Substitutions in a minibinder against a DUF3024 domain-containing protein

The starting design was an 85-residue minibinder that laid its first helix against a helix of the target, a DUF3024 domain-containing protein from Bacteroidota. All structures and binding effects here were computed, not measured.

Target sequence: MALEFENEIEIIEVMEGYLINSRPPEEVRNQVDINYKIESQSIIIFEIRPVWDNPSEKMEYNVAKATFVKTENKWKVYWFKSDMKWHTYKPNEKVNNLKEFVKIIEEDKYNCFRG

Starting design: VNRTKEWARRVLDRLIELEQFEGAEEVMVRASRQGIDKEELYEDALAWVRRRYGDDPERAERIMEILEEVYEEVKRRVAEEAAAQ

Folding the sequences together gives this model.
């Protein structure tokens, strides 16, 4: 498993709540959707869009990442820039929990998470 | 219909996908405490497993067998809580 078991239920609870609040309307989800994935110590939020010449295929486009730092018991926040690289989210580089992370993404005060 | 049920279904599906069945049990018990119909939630979970693993019927069957045991424990815990009230 990529994350510690005792935290996994809470992670799922927070991230599924985020999706309910933030996914596009159901009727347009075949054109644009959002999801998250858990990789190692990171939670990655991404957009899903169809491949232009084969709409049965989907592509994932990174938006935001939170990486757990065990020694600090905190999450480092990154955003995915047009240079196709992860960059530290300078306005709030670390958060105490994933609820704070998703709030940052939902509020998007600095327009970092719009693709 | 409501965001609480939609949330519970989504959390449950993800925990099953991760094969985190202790978490699945906990979510079903918590959902029942909030008034969500536990049998409906269980049946929805089985339907989701059949769709999610339609190309792997042995895995689907294994997971559904585990969920049956999980649901028996959910029913036992819910009944025990009701008796203590």
């Amino acid at each position: 498993m990529a994350l510690e078991f005792e935290n996994e239920i809470e992670i799922i609870e927070v991230m599924e709540g985020y999706l309910i609040n933030s996914r596009p309307p159901e009727e347009v989800r075949n054109q644009v959707d959002i999801n998250y994935k858990i990789e190692s110590q990171s939670i990655i939020i991404f957009e899903i869009r169809p491949v232009w010449d084969n709409p049965s295929e989907k592509m994932e486009y990174n938006v935001a990442k939170a990486t757990f730092v065990k020694t600090e018991n905190k999450w480092k926040v990154y955003w995915f820039k047009s240079d196709m690289k992860w960059h530290t989210y300078k306005p709030n580089e670390k958060v105490n929990n994933l609820k704070e992370f998703v709030k940052i993404i939902e509020e998007d005060k600095y327009n970092c998470f719009r693709g | 219909v409501n965001r609480t049920k939609e949330w519970a279904r989504r959390v449950l599906d993800r925990l099953i996908e991760l094969e985190q069945f202790e978490g699945a049990e906990e979510v079903m018990v918590r959902a029942s405490r909030q008034g969500i119909d536990k049998e409906e939630l269980y049946e929805d979970a089985l339907a989701w497993v059949r769709r999610r693993y339609g190309d792997d019927p042995e895995r689907a069957e294994r997971i559904m067998e585990i969920l049956e045991e999980v649901y028996e424990e959910v029913k036992r815990r819910v009944a025990e809580e009701a008796a203590a009230q």

Binder Trp7, Val11, Leu15 and Leu18 covered a stretch of the target that included Ile9, Ile12 and Ile20. Binder Arg10 and Arg14 formed salt bridges with target Glu16, and Arg30 with target Glu13. Each variant was made from, and compared with, the best binder so far, called the parent sequence.

The first variant changed valine 11 to leucine, where the valine had rested against target Ile12, Glu13 and Glu16. Predicted affinity was sharply lowered. No reliable complex emerged, suggesting that this closely surrounded position had little room for a longer side chain.

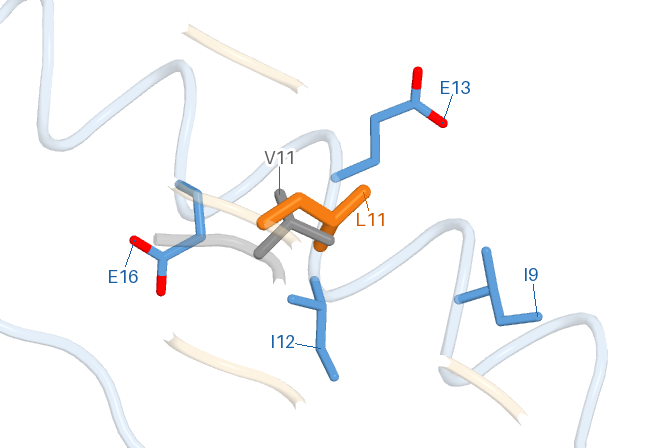
Valine 11 (gray) to leucine (orange), with target Ile9, Ile12, Glu13 and Glu16 in blue. These views use one predicted model apiece and draw its polar contacts as dashes; some don't hold up in repeat predictions, and the text doesn't count them.

Changing leucine 15 to histidine replaced a contact with target Ile9 and Ile12. Predicted binding went down steeply. The binder's placement became uncertain, perhaps because this parent depended on leucine's hydrophobic packing there.

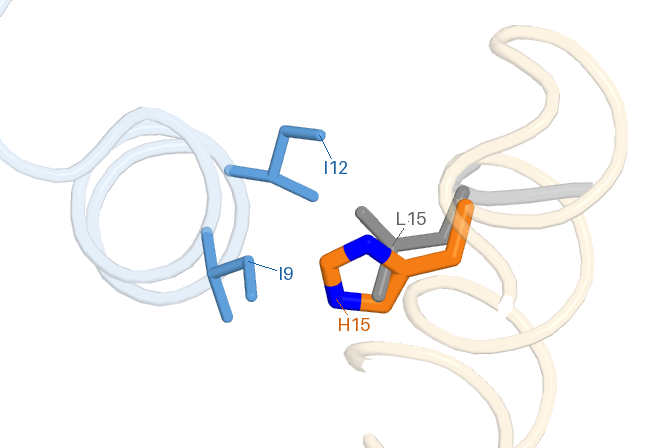
Leucine 15 to histidine, beside target Ile9 and Ile12.

Arginine 14 to glutamate reversed the charge of a residue that lay on target Ile12 and paired with Glu16. This seemed to hurt modelled binding badly. No dependable arrangement was found, plausibly because attraction to Glu16 had become repulsion.

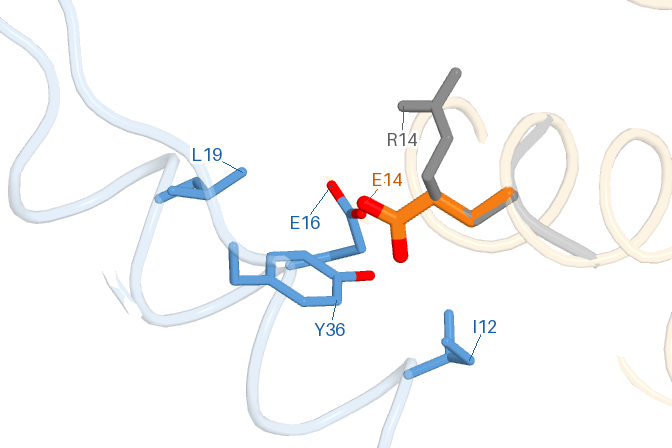
Arginine 14 to glutamate, laid onto the parent's pose, with target Ile12, Glu16, Leu19 and Tyr36.

Glutamine 20 to methionine altered a loop residue touching target Phe5. Recognition was predicted to continue essentially unaltered, and the parent was kept. Methionine lay against target Glu8 instead, while binder Leu18 lost target Ile12.

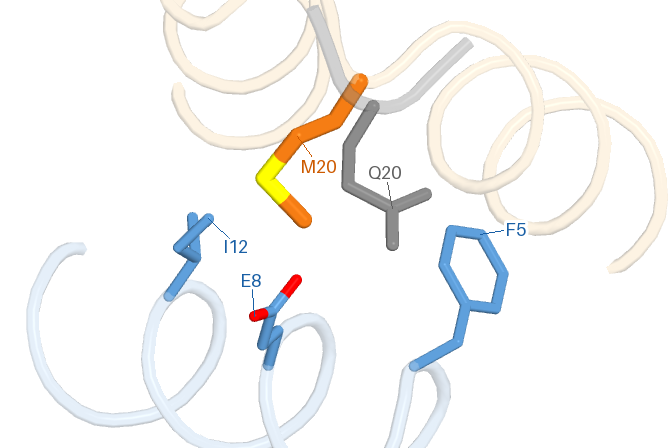
Glutamine 20 to methionine, near target Phe5, Glu8 and Ile12.

Tryptophan 7 to leucine was paired with valine 11 to isoleucine. The tryptophan had touched target Glu13, Glu16 and Ile20 and hydrogen-bonded to the Glu13 backbone, a helical turn from the valine's site. With both substitutions, predicted binding weakened. The complex was too uncertain to show which was responsible.

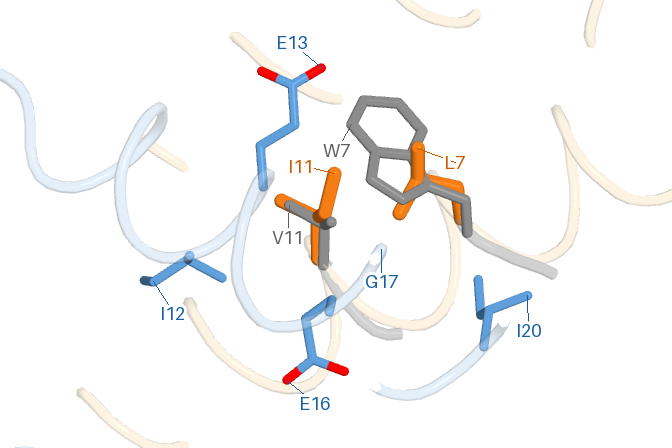
Tryptophan 7 to leucine and valine 11 to isoleucine, with target Ile12, Glu13, Glu16, Gly17 and Ile20.

Glycine 23 to isoleucine added a side chain where the binder's second helix grazed target Ile9. Computed affinity was greatly lowered. The binder found no settled position, possibly because a side chain branching next to the backbone fitted poorly there.

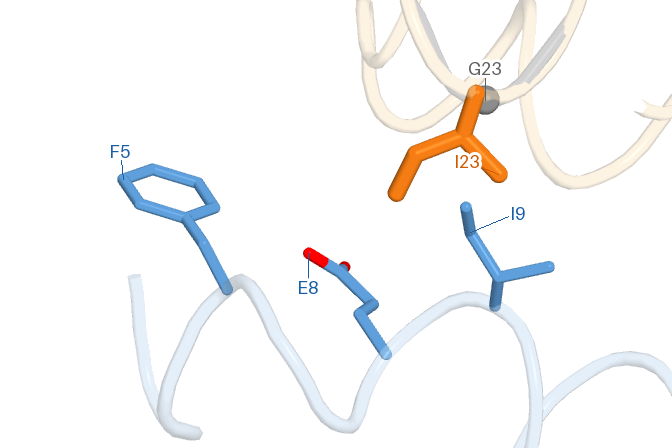
Glycine 23 to isoleucine, laid onto the parent's pose, with target Phe5, Glu8 and Ile9.

Tryptophan 7 to leucine was then made alone, replacing the ring on target Glu13, Glu16 and Ile20. Predicted binding went up greatly, and this became the parent sequence. Leucine kept only Glu16 and Ile20. Binder Arg14 gained a hydrogen bond to target Tyr36, and binder Glu26 and Val27 reached target Ile9, although Arg30 lost its salt bridge and Leu18 left target Ile12. The smaller residue may have let both helices settle better. This also implicated isoleucine 11 in the earlier pair's decline.

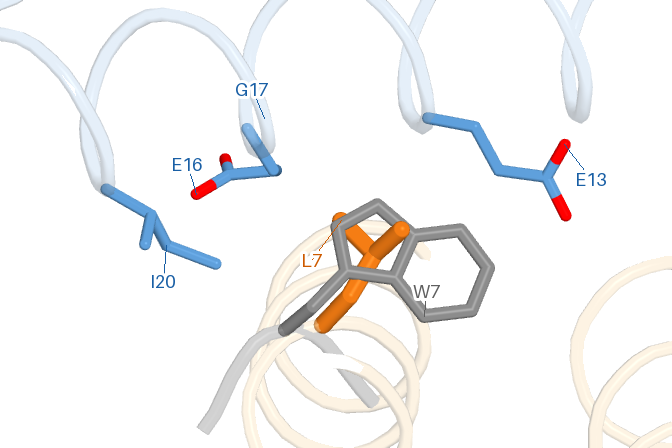
Tryptophan 7 to leucine, with target Glu13, Glu16, Gly17 and Ile20.

Valine 11 to leucine was repeated in the new parent, where valine still met target Ile12, Glu13 and Glu16. Recognition was predicted to deteriorate severely. Again no convincing complex formed, consistent with a size limit.

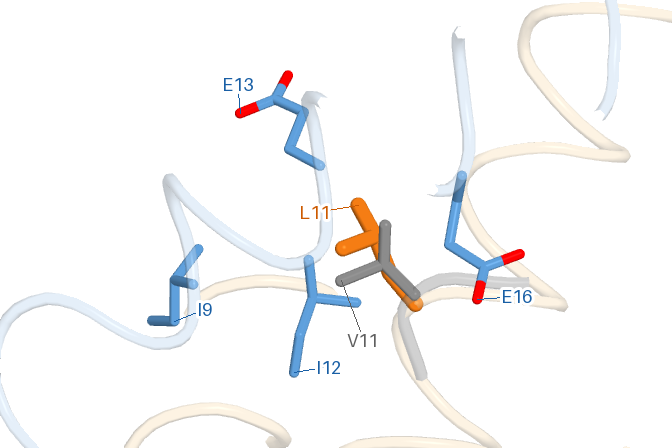
Valine 11 to leucine, among target Ile9, Ile12, Glu13 and Glu16.

Leucine 7 to tryptophan came with leucine 18 to tyrosine. The first leucine had touched target Glu16 and Ile20, the second target Leu3. With this pair, modelled binding weakened greatly. Tryptophan regained its old contacts and tyrosine reached target Ile12 and Ile38, but binder Glu26 and Val27 left target Ile9. Restoring tryptophan probably explained much of the loss, leaving tyrosine's effect unknown.

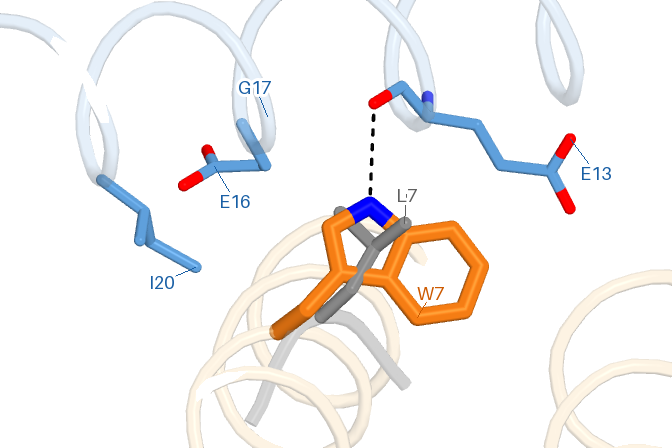
Leucine 7 to tryptophan, with target Glu13, Glu16, Gly17 and Ile20.

Glycine 23 to valine returned to the position skimming target Ile9. Predicted affinity was much lowered. Valine touched target Phe5 and Ile9, but binder Arg14 lost its hydrogen bond to target Tyr36. Like isoleucine, valine branches near the backbone and may have nudged the binder out of place.

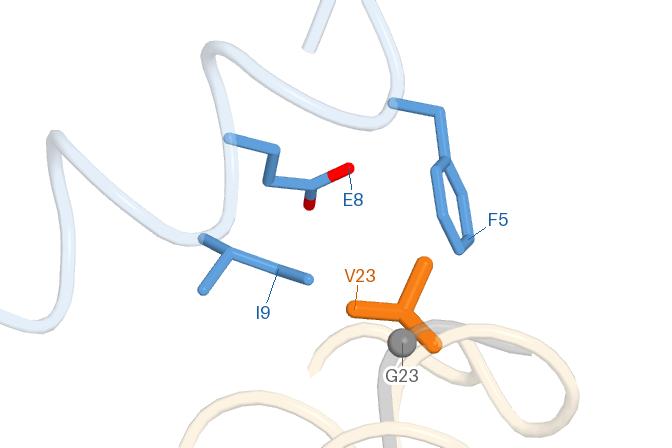
Glycine 23 to valine, facing target Phe5, Glu8 and Ile9.

Valine 11 to serine and glutamate 26 to leucine changed the contact with target Ile12, Glu13 and Glu16 and one with Ile9, respectively. Predicted binding stayed about level, and neither was kept. Serine only brushed valine's partners, leucine held Ile9, and binder Gln20 slipped off target Glu8. A smaller residue 11 appeared tolerable, at least in this pairing.

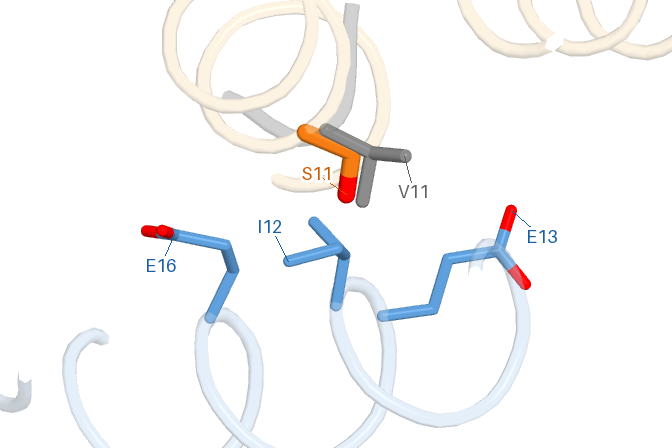
Valine 11 to serine, with target Ile12, Glu13 and Glu16.

Arginine 3 to tyrosine replaced a loop residue hydrogen-bonded to target Asn21. It seemed to help computed binding and was carried forward. Tyrosine lay against target Glu13 and hydrogen-bonded to it, perhaps anchoring the binder's N-terminus, where Val1 now also met Glu13. Binder Leu15 gained target Ile9 and Gln20 hydrogen-bonded to target Glu8, though Arg14 lost its bond to target Tyr36.

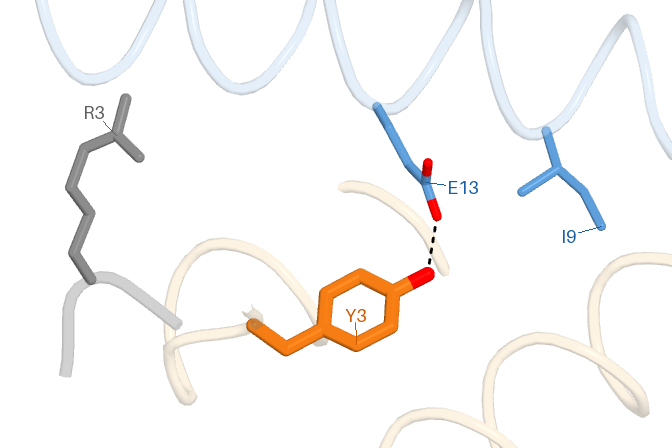
Arginine 3 to tyrosine, with the old binder laid onto the new pose beside target Ile9 and Glu13.

Tyrosine 3 to histidine and valine 11 to threonine altered two residues on target Glu13. Recognition was expected to deteriorate. Histidine moved to target Ile20, threonine kept Ile12 and Glu13 but lost Glu16, and binder Leu7 took up contact with Glu13 as Val1 left it. Either the lost anchor or the more polar residue 11 could have been responsible.

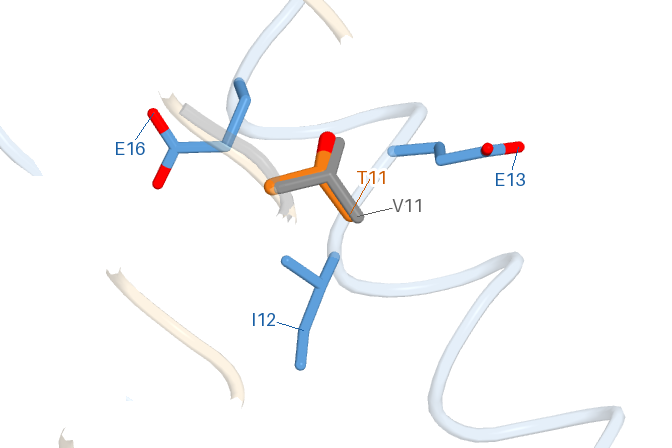
Valine 11 to threonine, with target Ile12, Glu13 and Glu16.

Leucine 15 to phenylalanine accompanied leucine 18 to arginine. Leu15 had covered target Ile9 and Ile12, while Leu18 scarcely reached Glu8 and Ile12. With both, predicted binding held steady, and the parent remained. Phenylalanine kept both isoleucines, and arginine touched Ile12 and formed a salt bridge with Glu8, without evident net benefit.

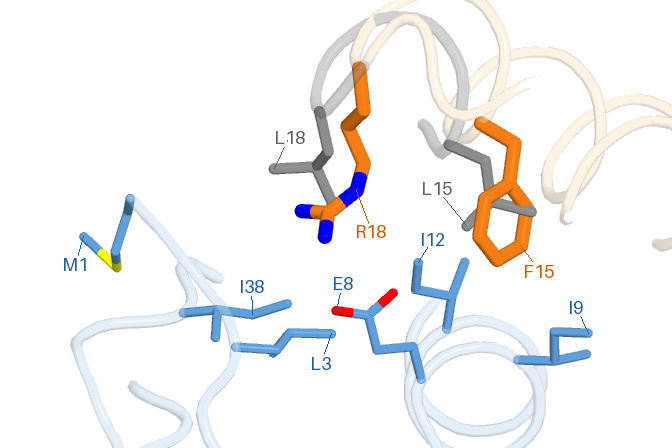
Leucine 15 to phenylalanine and leucine 18 to arginine, with target Met1, Leu3, Glu8, Ile9, Ile12 and Ile38.

Glycine 54 to alanine changed a loop residue with no lasting target contact. Predicted affinity was neither raised nor lowered appreciably, so glycine stayed. Alanine likewise remained clear of the target.

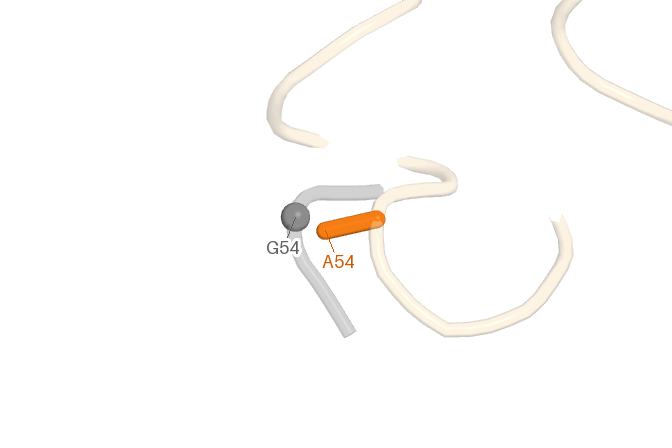
Glycine 54 to alanine, with no target residue near enough to draw.

Valine 1 to lysine and glycine 23 to phenylalanine replaced a contact with target Glu13 and a faint one with Phe5 and Ile9. Modelled binding stayed put, and neither was adopted. Lysine kept Glu13 and phenylalanine covered Phe5, Glu8 and Ile9, but binder Leu15 lost both target isoleucines and Gln20 lost its hydrogen bond. The gains and losses may have cancelled.

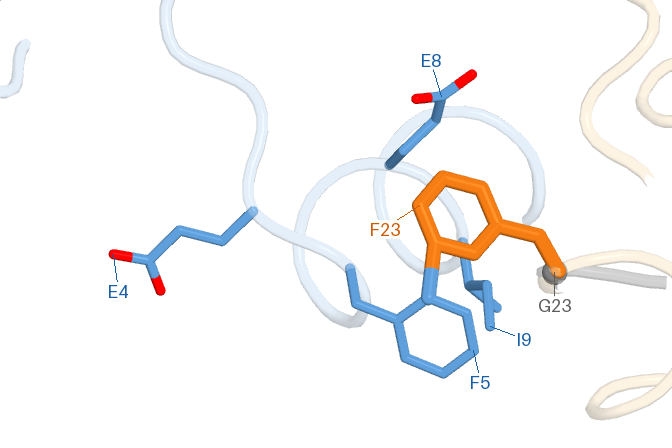
Glycine 23 to phenylalanine, with target Glu4, Phe5, Glu8 and Ile9.

Leucine 12 to valine came with leucine 15 to histidine. Binder Leu12 had no persistent target contact, whereas Leu15 lay on target Ile9 and Ile12. The pair appeared to help predicted binding and entered the parent sequence. Histidine kept both isoleucines, and binder Arg14 gained hydrogen bonds to target Asn35 and to Tyr36, including its backbone. Histidine alone had fared badly in the starting design, so its effect probably depended on Val12, Leu7 or Tyr3. Neither new substitution could be credited separately.

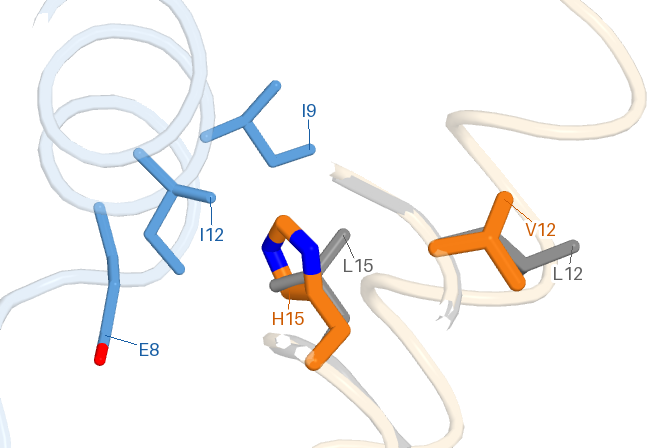
Leucine 15 to histidine and leucine 12 to valine, with target Glu8, Ile9 and Ile12.

Arginine 30 to histidine changed a residue leaning on target Ile9. Recognition was predicted to continue much as before, and arginine was retained. Histidine made no stable contact, suggesting that this position contributed little.

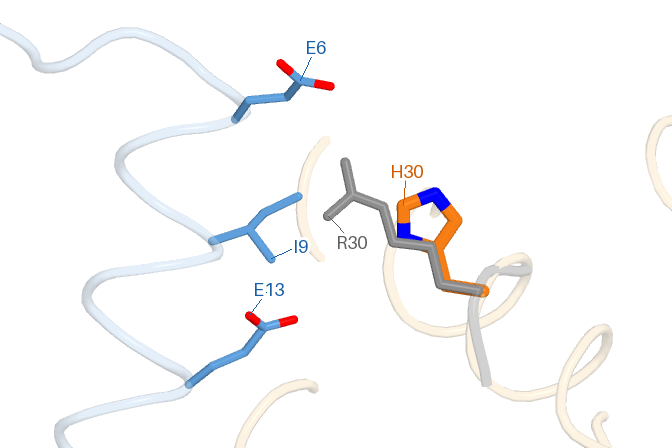
Arginine 30 to histidine, near target Glu6, Ile9 and Glu13.

Arginine 14 to asparagine shortened a side chain that touched target Ile12, paired with Glu16 and hydrogen-bonded to Asn35 and Tyr36. With it, predicted binding weakened greatly. Asparagine kept Ile12 and hydrogen-bonded to Glu16, while binder Arg10 lost target Leu19. Short and neutral, asparagine presumably could replace neither the salt bridge nor the reach to the target's strand.

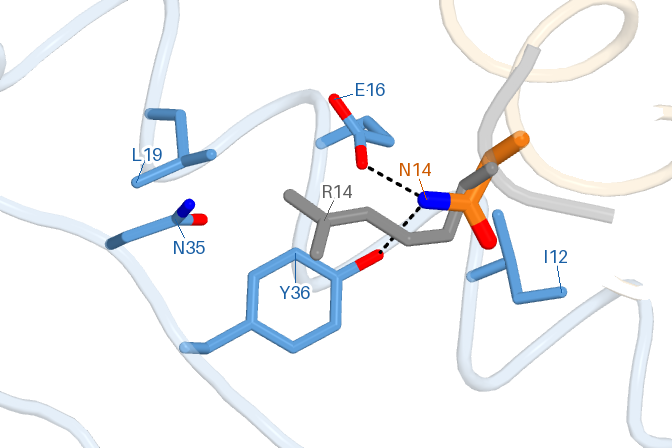
Arginine 14 to asparagine, with target Ile12, Glu16, Leu19, Asn35 and Tyr36.

The best design combined arginine 3 to tyrosine, tryptophan 7 to leucine, leucine 12 to valine and leucine 15 to histidine. Its interface was confidently modelled, and its predicted binding far exceeded that of the start.

Final design: VNYTKELARRVVDRHIELEQFEGAEEVMVRASRQGIDKEELYEDALAWVRRRYGDDPERAERIMEILEEVYEEVKRRVAEEAAAQ

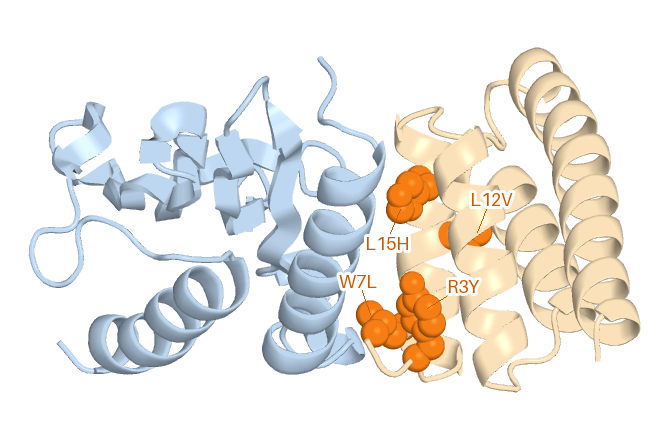
The final complex, with the target pale blue, the binder pale orange and the substituted side chains as orange spheres.

The predictions favored a binder that covered target Ile9, Ile12 and Ile20 while pairing with the neighboring glutamates. Binder position 14 called for a long, positive arginine joining target Glu16 to Asn35 and Tyr36, with binder Arg10 also on Glu16. Leucine suited position 7 far better than tryptophan, compact valine suited position 11, and tyrosine at position 3 supplied packing and a hydrogen bond to target Glu13. Position 15 lay on target Ile9 and Ile12, where histidine was favored only alongside the other retained substitutions.

The predictions argued against enlarging residue 11, putting glutamate or asparagine at 14, or placing valine or isoleucine at 23. The single substitutions at binder positions 20, 30 and 54 made little computed difference, and added contacts did not by themselves mean stronger predicted binding.